Fitting a nanobody to a fish THD domain

How does a small binder hold a surface that is part oily and part charged? The site on this THD domain-containing protein from Teleostei mixes aliphatic side chains, aromatic rings and prolines with acidic and basic groups. A partner must cover the nonpolar patches while compensating any polar group it takes out of water.

The target sequence: MLSSAASALLNVVLYSQVLFKSPSTVMGYIIQSWGSTNPETASTELLRCLQEMPDETPANSCYTAGIVQLHQGDELELVIPYRPQALVSMDADSTFFGVLQLN

The starting binder, a 116-residue nanobody: EVQLVESGGGQVETGGSLRLSCQASGSVASITYYAWFRQRPGKEREFVATIDSFDGYTTYGSSVKGRFTISRDNAKSTVYLQMNSLKPEDTAVYYCYAYRRSRESWGQGTQVTVSS

Structure prediction before any mutation:
Amino acid sequence: MLSSAASALLNVVLYSQVLFKSPSTVMGYIIQSWGSTNPETASTELLRCLQEMPDETPANSCYTAGIVQLHQGDELELVIPYRPQALVSMDADSTFFGVLQLN
Amino acid sequence: EVQLVESGGGQVETGGSLRLSCQASGSVASITYYAWFRQRPGKEREFVATIDSFDGYTTYGSSVKGRFTISRDNAKSTVYLQMNSLKPEDTAVYYCYAYRRSRESWGQGTQVTVSS
């Protein structure tokens, strides 16, 4: 058994929401994974969420969920590509990221 | 890590066009998205445009939407900013930006001057 590269496959429910408060035409995020063996390799996009933002009332939530396969030891990252400009509500009821393993 | 080098800045008349380039080197395969920012005289650095590394989705700041286009050439690890219908208000230092696994990389900037 050894070698971290031979880790088991996991079926995982990912779910996430971000409440954006920025006046922009589109806000969103991606959820990606990184393999545990080489952090310099390309990541894998798992899920993506996009929402249009109204000019007058610039608040909208962006929710997504899905079942993905990961290897044990993989890292997950939620990235807001527009993060320097994004205003996000950090209340737990508004912005959250969840993982549920389906053994 | 990631190094970014901008080029293509210069002087142009109102209504003119310029195309900025940003050459990325180093750990480029792990970049999640690129962006352009600018800093106008006396102002804080502001967002101009983004393009992600997966399917090339783009987003623009409201002041440049419809006039500027961000694009990239993966084979050359290069990101472009096509700037059309330039206005004196677009005069700024333009910075290339890349995000990679919790790290930000910035270029040194290239000056764009739009004469009236």

Every structure and effect on binding described here comes from calculation, not from experiment. Numbering runs sequentially along each chain, without an antibody scheme. Each step changes binder residues in the incumbent, the best design so far, and is compared with it.

What does A29F+Y97S+R101V do to the starting design?

Prediction: binding is greatly reduced. The binder's R101, in CDR3, lies against target W34 and P39, hydrogen-bonds to the P39 backbone and pairs with E75. Valine has neither the reach nor the charge for this. That is a plausible cause, though binder A29 and Y97, which make little contact, also change, and the variant cannot be placed reliably.

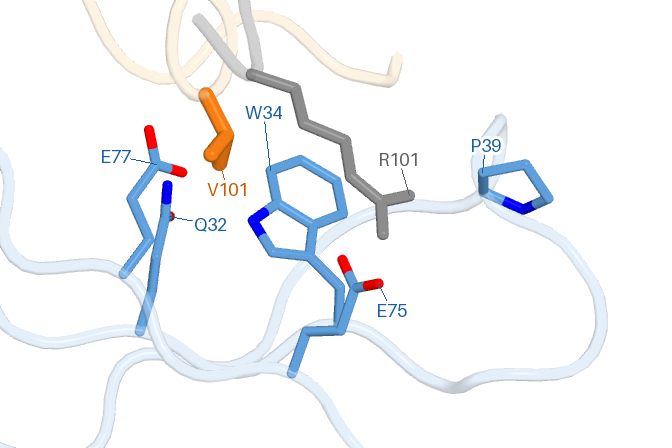
R101V, overlaid on the earlier pose near target W34, P39 and E75, with the old side chain gray, the new one orange and target residues blue. These views use one predicted model apiece and draw its polar contacts as dashes; a bond that most other predictions lack is treated as absent in the text.

How does CDR2 respond to F54H+D55L+Y57E?

Prediction: the changes diminish binding. In the incumbent, F54 rests on target I30, Q32 and E45, D55 forms a salt bridge with R48, and Y57 covers L50. Two rings become more polar and a charge disappears, so several losses could contribute. No dependable pose emerges to separate them.

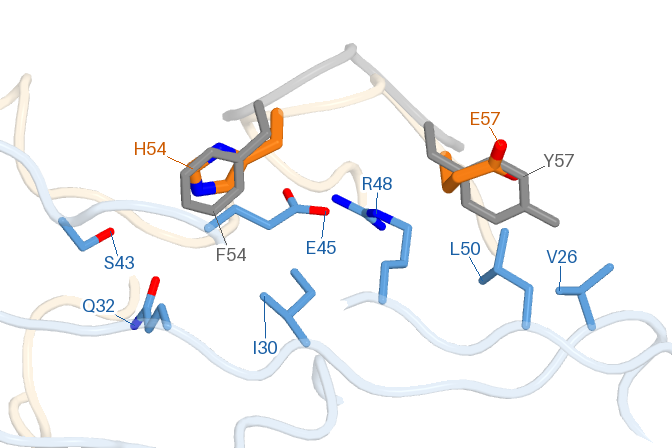
F54H and Y57E near target I30, Q32, R48 and L50.

What about S30T+Y33F+Y99R?

Prediction: binding falls sharply. Binder S30 touches target W34, and both tyrosines lie on target V79, with Y33 hydrogen-bonding to the P81 backbone and Y99 to E77. Phenylalanine lacks the hydroxyl, and arginine trades a ring for a flexible charged chain. Either might unsettle this patch, but the new arrangement is uncertain.

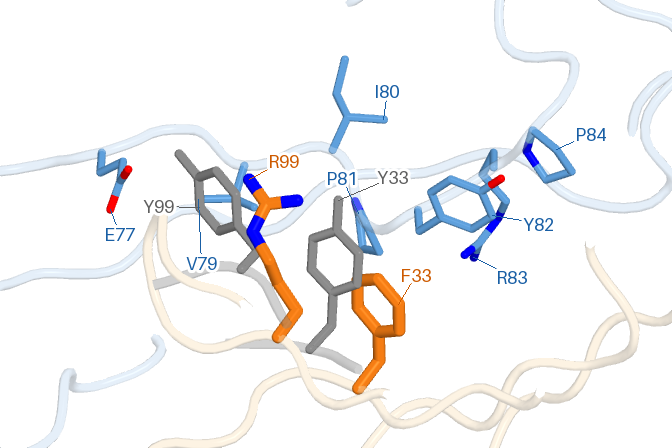
Y33F and Y99R near target E77, V79 and P81.

Where does Y33L+F54Y lead?

Prediction: to much weaker binding, without a trustworthy pose. Leucine cannot reproduce the flat ring or hydrogen bond that Y33 offers target P81, while tyrosine brings an extra hydroxyl toward the area of target I30. Either could be responsible.

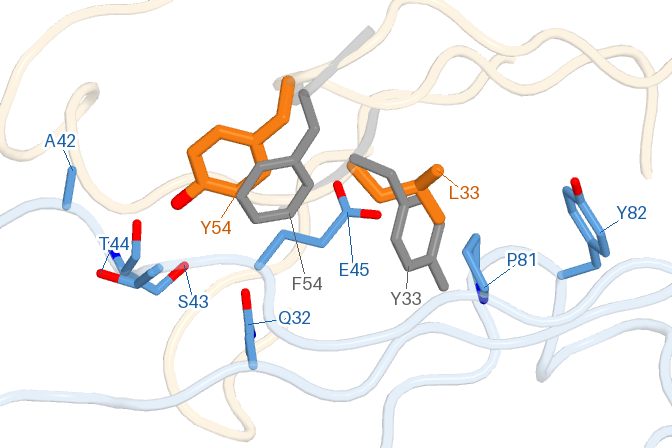
F54Y and Y33L, overlaid on the earlier pose near target Q32, E45, P81 and Y82.

What follows from T32N+S53D?

Prediction: binding is improved, and this becomes the incumbent. In CDR1, N32 keeps threonine's hydrogen bond to target Q32 and its contact with V79. Position 53 has no lasting partner before or after. The pose shifts, however: binder A29 and S30 settle on target A42, and S30 hydrogen-bonds to the S43 backbone. Meanwhile binder Y33 leaves V79, F54 leaves E45, and D52 loses its salt bridge to R48. The gain may come from this reseating, which the changed residues' own contacts do not explain.

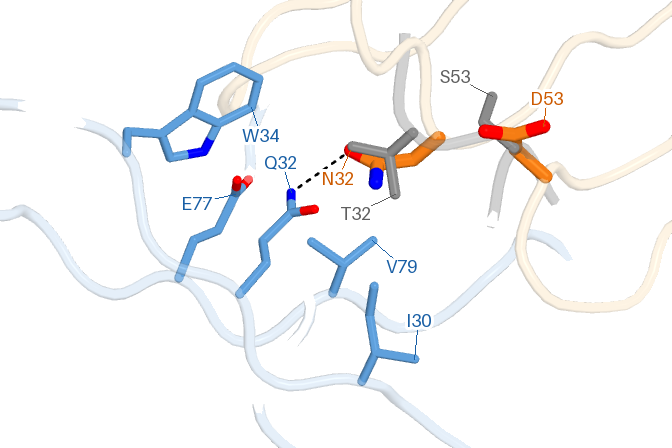
T32N and S53D near target I30, Q32 and V79.

How does CDR1 take S30L+Y33I?

Prediction: binding drops steeply. S30 now nestles among target W34, A42 and S43, hydrogen-bonding to the last, while Y33 lies on P81 and Y82. Leucine adds bulk without a hydroxyl, and isoleucine removes a ring. Both are likely mismatches, though the variant has no clear placement.

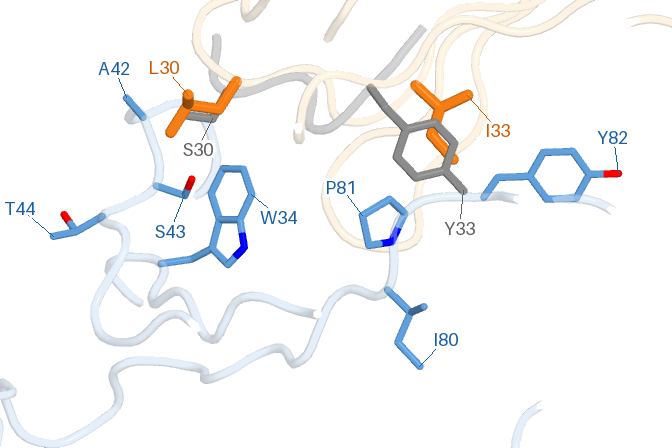
S30L and Y33I near target W34, S43, P81 and Y82.

What is the effect of S27G+S102R?

Prediction: the pair boosts binding and is carried forward. Glycine gives up the hydrogen bond from S27 to target E40. In CDR3, R102 keeps serine's backbone hydrogen bond to target E77 and, in place of the side-chain bond, lies along E77 and forms a salt bridge with E75. A long cation suits these neighbouring acids and probably supplies the gain, although it is not tested alone.

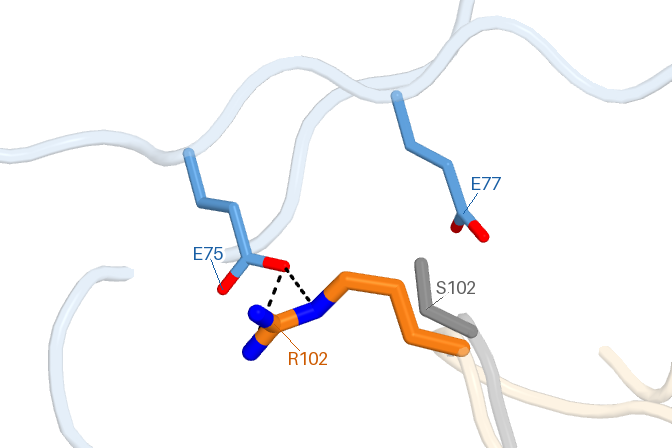
S102R beside target E75 and E77.

What happens with S30R+Y33L+R101S?

Prediction: a large loss of binding. Serine cannot match R101's contact with target W34 or its salt bridge to E75. Arginine may crowd the space by target S43, and the ring on P81 is gone again. With the pose unresolved, these remain inferences.

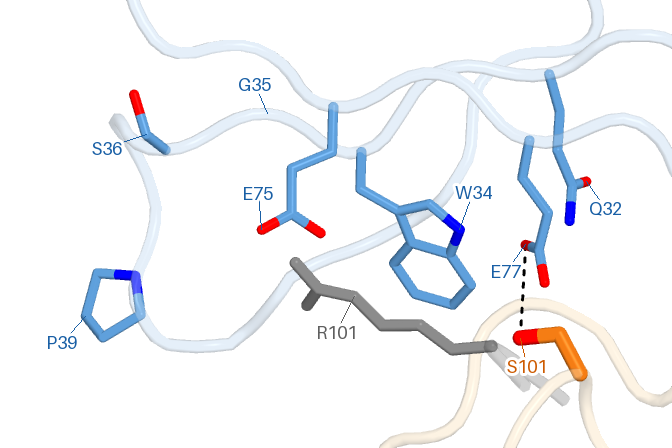
R101S near target W34, P39 and E75.

And F54N+D55Y?

Prediction: binding is strongly diminished. F54 now sits among target G28, Y29, I30, L50 and P81, a mostly nonpolar hollow that a small amide would presumably fill poorly. D55 only grazes target R48, but tyrosine's bulk could also matter. The variant finds no convincing seat.

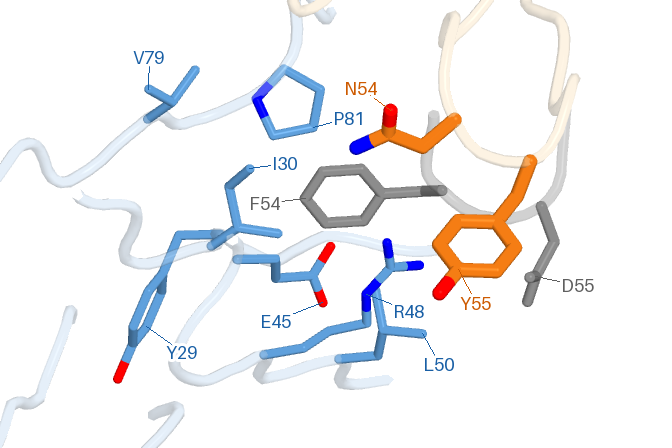
F54N and D55Y, overlaid on the earlier pose near target I30, R48, L50 and P81.

Does D53E+R102H alter anything?

Prediction: binding is essentially unchanged, so the incumbent stays. H102 keeps the contacts with target E77 and replaces the E75 salt bridge with a hydrogen bond. E53 only brushes target R48, to which D53 makes a backbone hydrogen bond. Unless the changes offset each other, reaching E75 may matter more than a full charge.

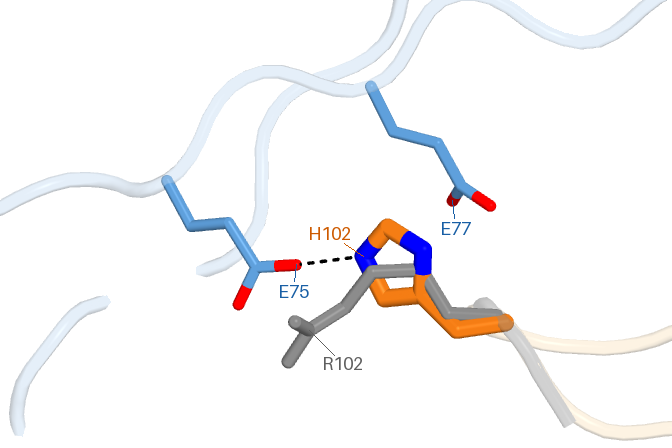
R102H beside target E75 and E77.

What comes of T50S+Y57F?

Prediction: binding is reduced. Binder position 50 exchanges packing on target Y82 for a hydrogen bond to its backbone. Position 57 loses its hydrogen bond to target T25 and most of its contact with R83. The new bond apparently does not repay these losses.

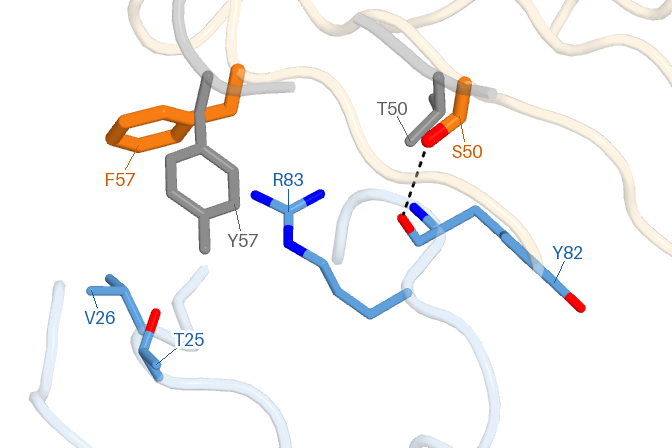
Y57F and T50S near target T25, Y82 and R83.

How does Y33K+D53Y fare?

Prediction: binding is far weaker, and the pose is indeterminate. Lysine brings a charge where the ring covered target P81 and Y82. Tyrosine adds bulk near target R48, possibly disturbing the backbone hydrogen bond from position 53.

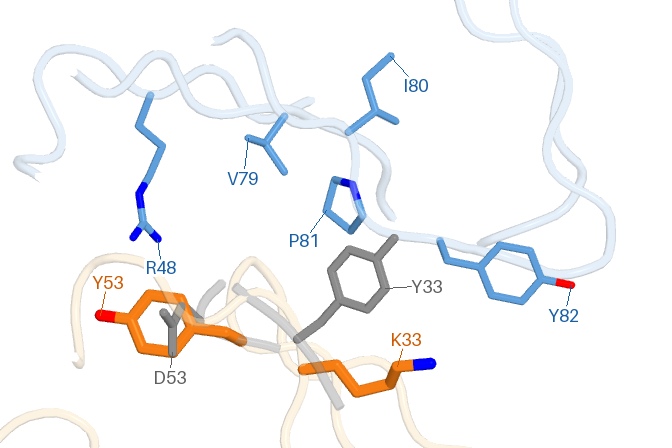
Y33K and D53Y near target R48, P81 and Y82.

What does Y33L+R100M bring?

Prediction: a heavy cost to binding. In CDR3, R100 lies on target W34 and hydrogen-bonds to the backbone of P39 and T41. Methionine is long but cannot donate those bonds. The Y33 ring also goes, and no reliable model shows which loss dominates.

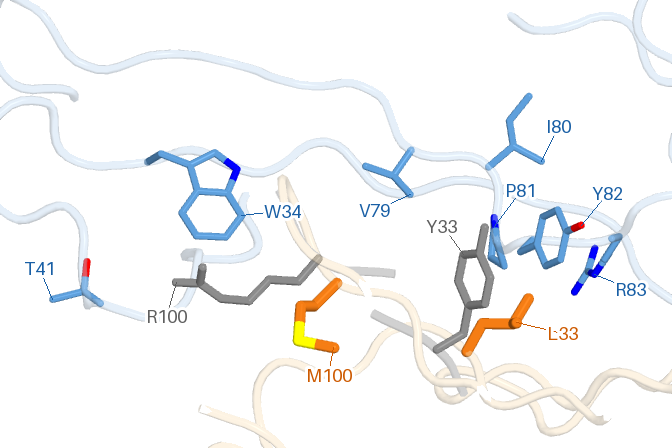
Y33L and R100M near target W34, T41, P81 and Y82.

What should we expect from A29K+N32S+D55L?

Prediction: these changes diminish binding. K29 touches target A42 as alanine does, L55 gains packing on L50, and binder T59 meets R83. But S32 scarcely reaches target Q32 and V79, losing asparagine's hydrogen bond. That shortening is the most visible explanation, though it is not isolated.

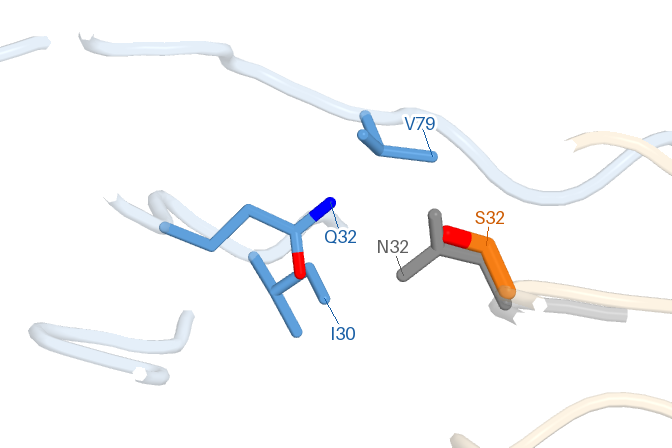
N32S near target I30, Q32 and V79.

What about F54L+R100M?

Prediction: binding is much reduced. Leucine stays hydrophobic but offers less surface to the hollow around target I30 and P81, and methionine again forfeits the bonds to the P39 and T41 backbone. Both may contribute, but the geometry is too uncertain to tell.

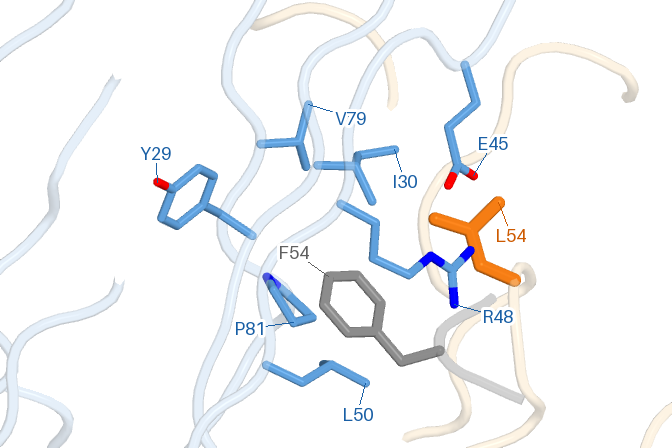
F54L, overlaid on the earlier pose near target Y29, I30, L50 and P81.

What results from G27S+D55P+Y57E?

Prediction: binding is improved, giving a new incumbent. S27 restores the hydrogen bond to target E40. P55 replaces a barely engaged aspartate with a nonpolar ring on target V26 and L50, and may stiffen CDR2. E57 loses the bond to target T25 and only skims R83. Elsewhere, binder F54 gains V79 and T59 gains R83, while S30 leaves A42, T50 leaves Y82 and F54 leaves G28. Y57E also appears in an earlier losing combination, so its own worth is unclear.

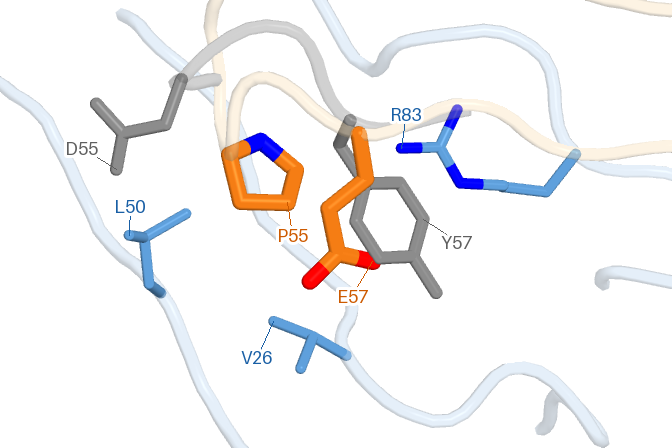
D55P and Y57E near target V26, L50 and R83, with the old binder overlaid on the new pose.

This design, T32N+S53D+D55P+Y57E+S102R relative to the start, is the best overall. Its modelled interface is confident, and its predicted binding is greatly improved.

The final sequence: EVQLVESGGGQVETGGSLRLSCQASGSVASINYYAWFRQRPGKEREFVATIDDFPGETTYGSSVKGRFTISRDNAKSTVYLQMNSLKPEDTAVYYCYAYRRRRESWGQGTQVTVSS

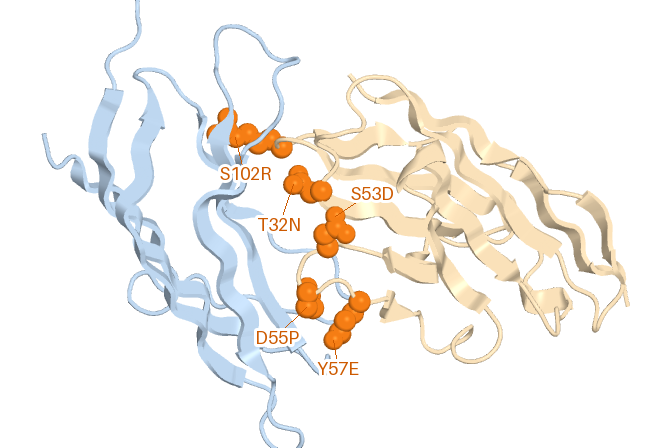
The final complex, with the target pale blue, the binder pale orange and side chains differing from the start as orange spheres.

So what does this target want? The predictions favor Y33 against target P81 and Y82, F54 in the hollow by I30, V79 and P81, and Y99 across E77 and V79. The binder's framework F37 and F47 also cover target Y82, while its D52 and T59 engage R83. In CDR3, they favor arginines at 100 and 101 for the target's P39 loop and W34, and a hydrogen-bond donor at 102, arginine or histidine, that reaches E75. In CDR1, they favor a small serine at 30 beside target S43 and an asparagine at 32 that reaches Q32. Proline at 55 suits target V26 and L50.

The predictions argue against replacing Y33 or F54, even with similar residues, enlarging S30, shortening N32, or removing the arginine at 100 or 101. Because every step combines changes, these preferences rest on recurring patterns and modelled contacts, and no single change is proven decisive.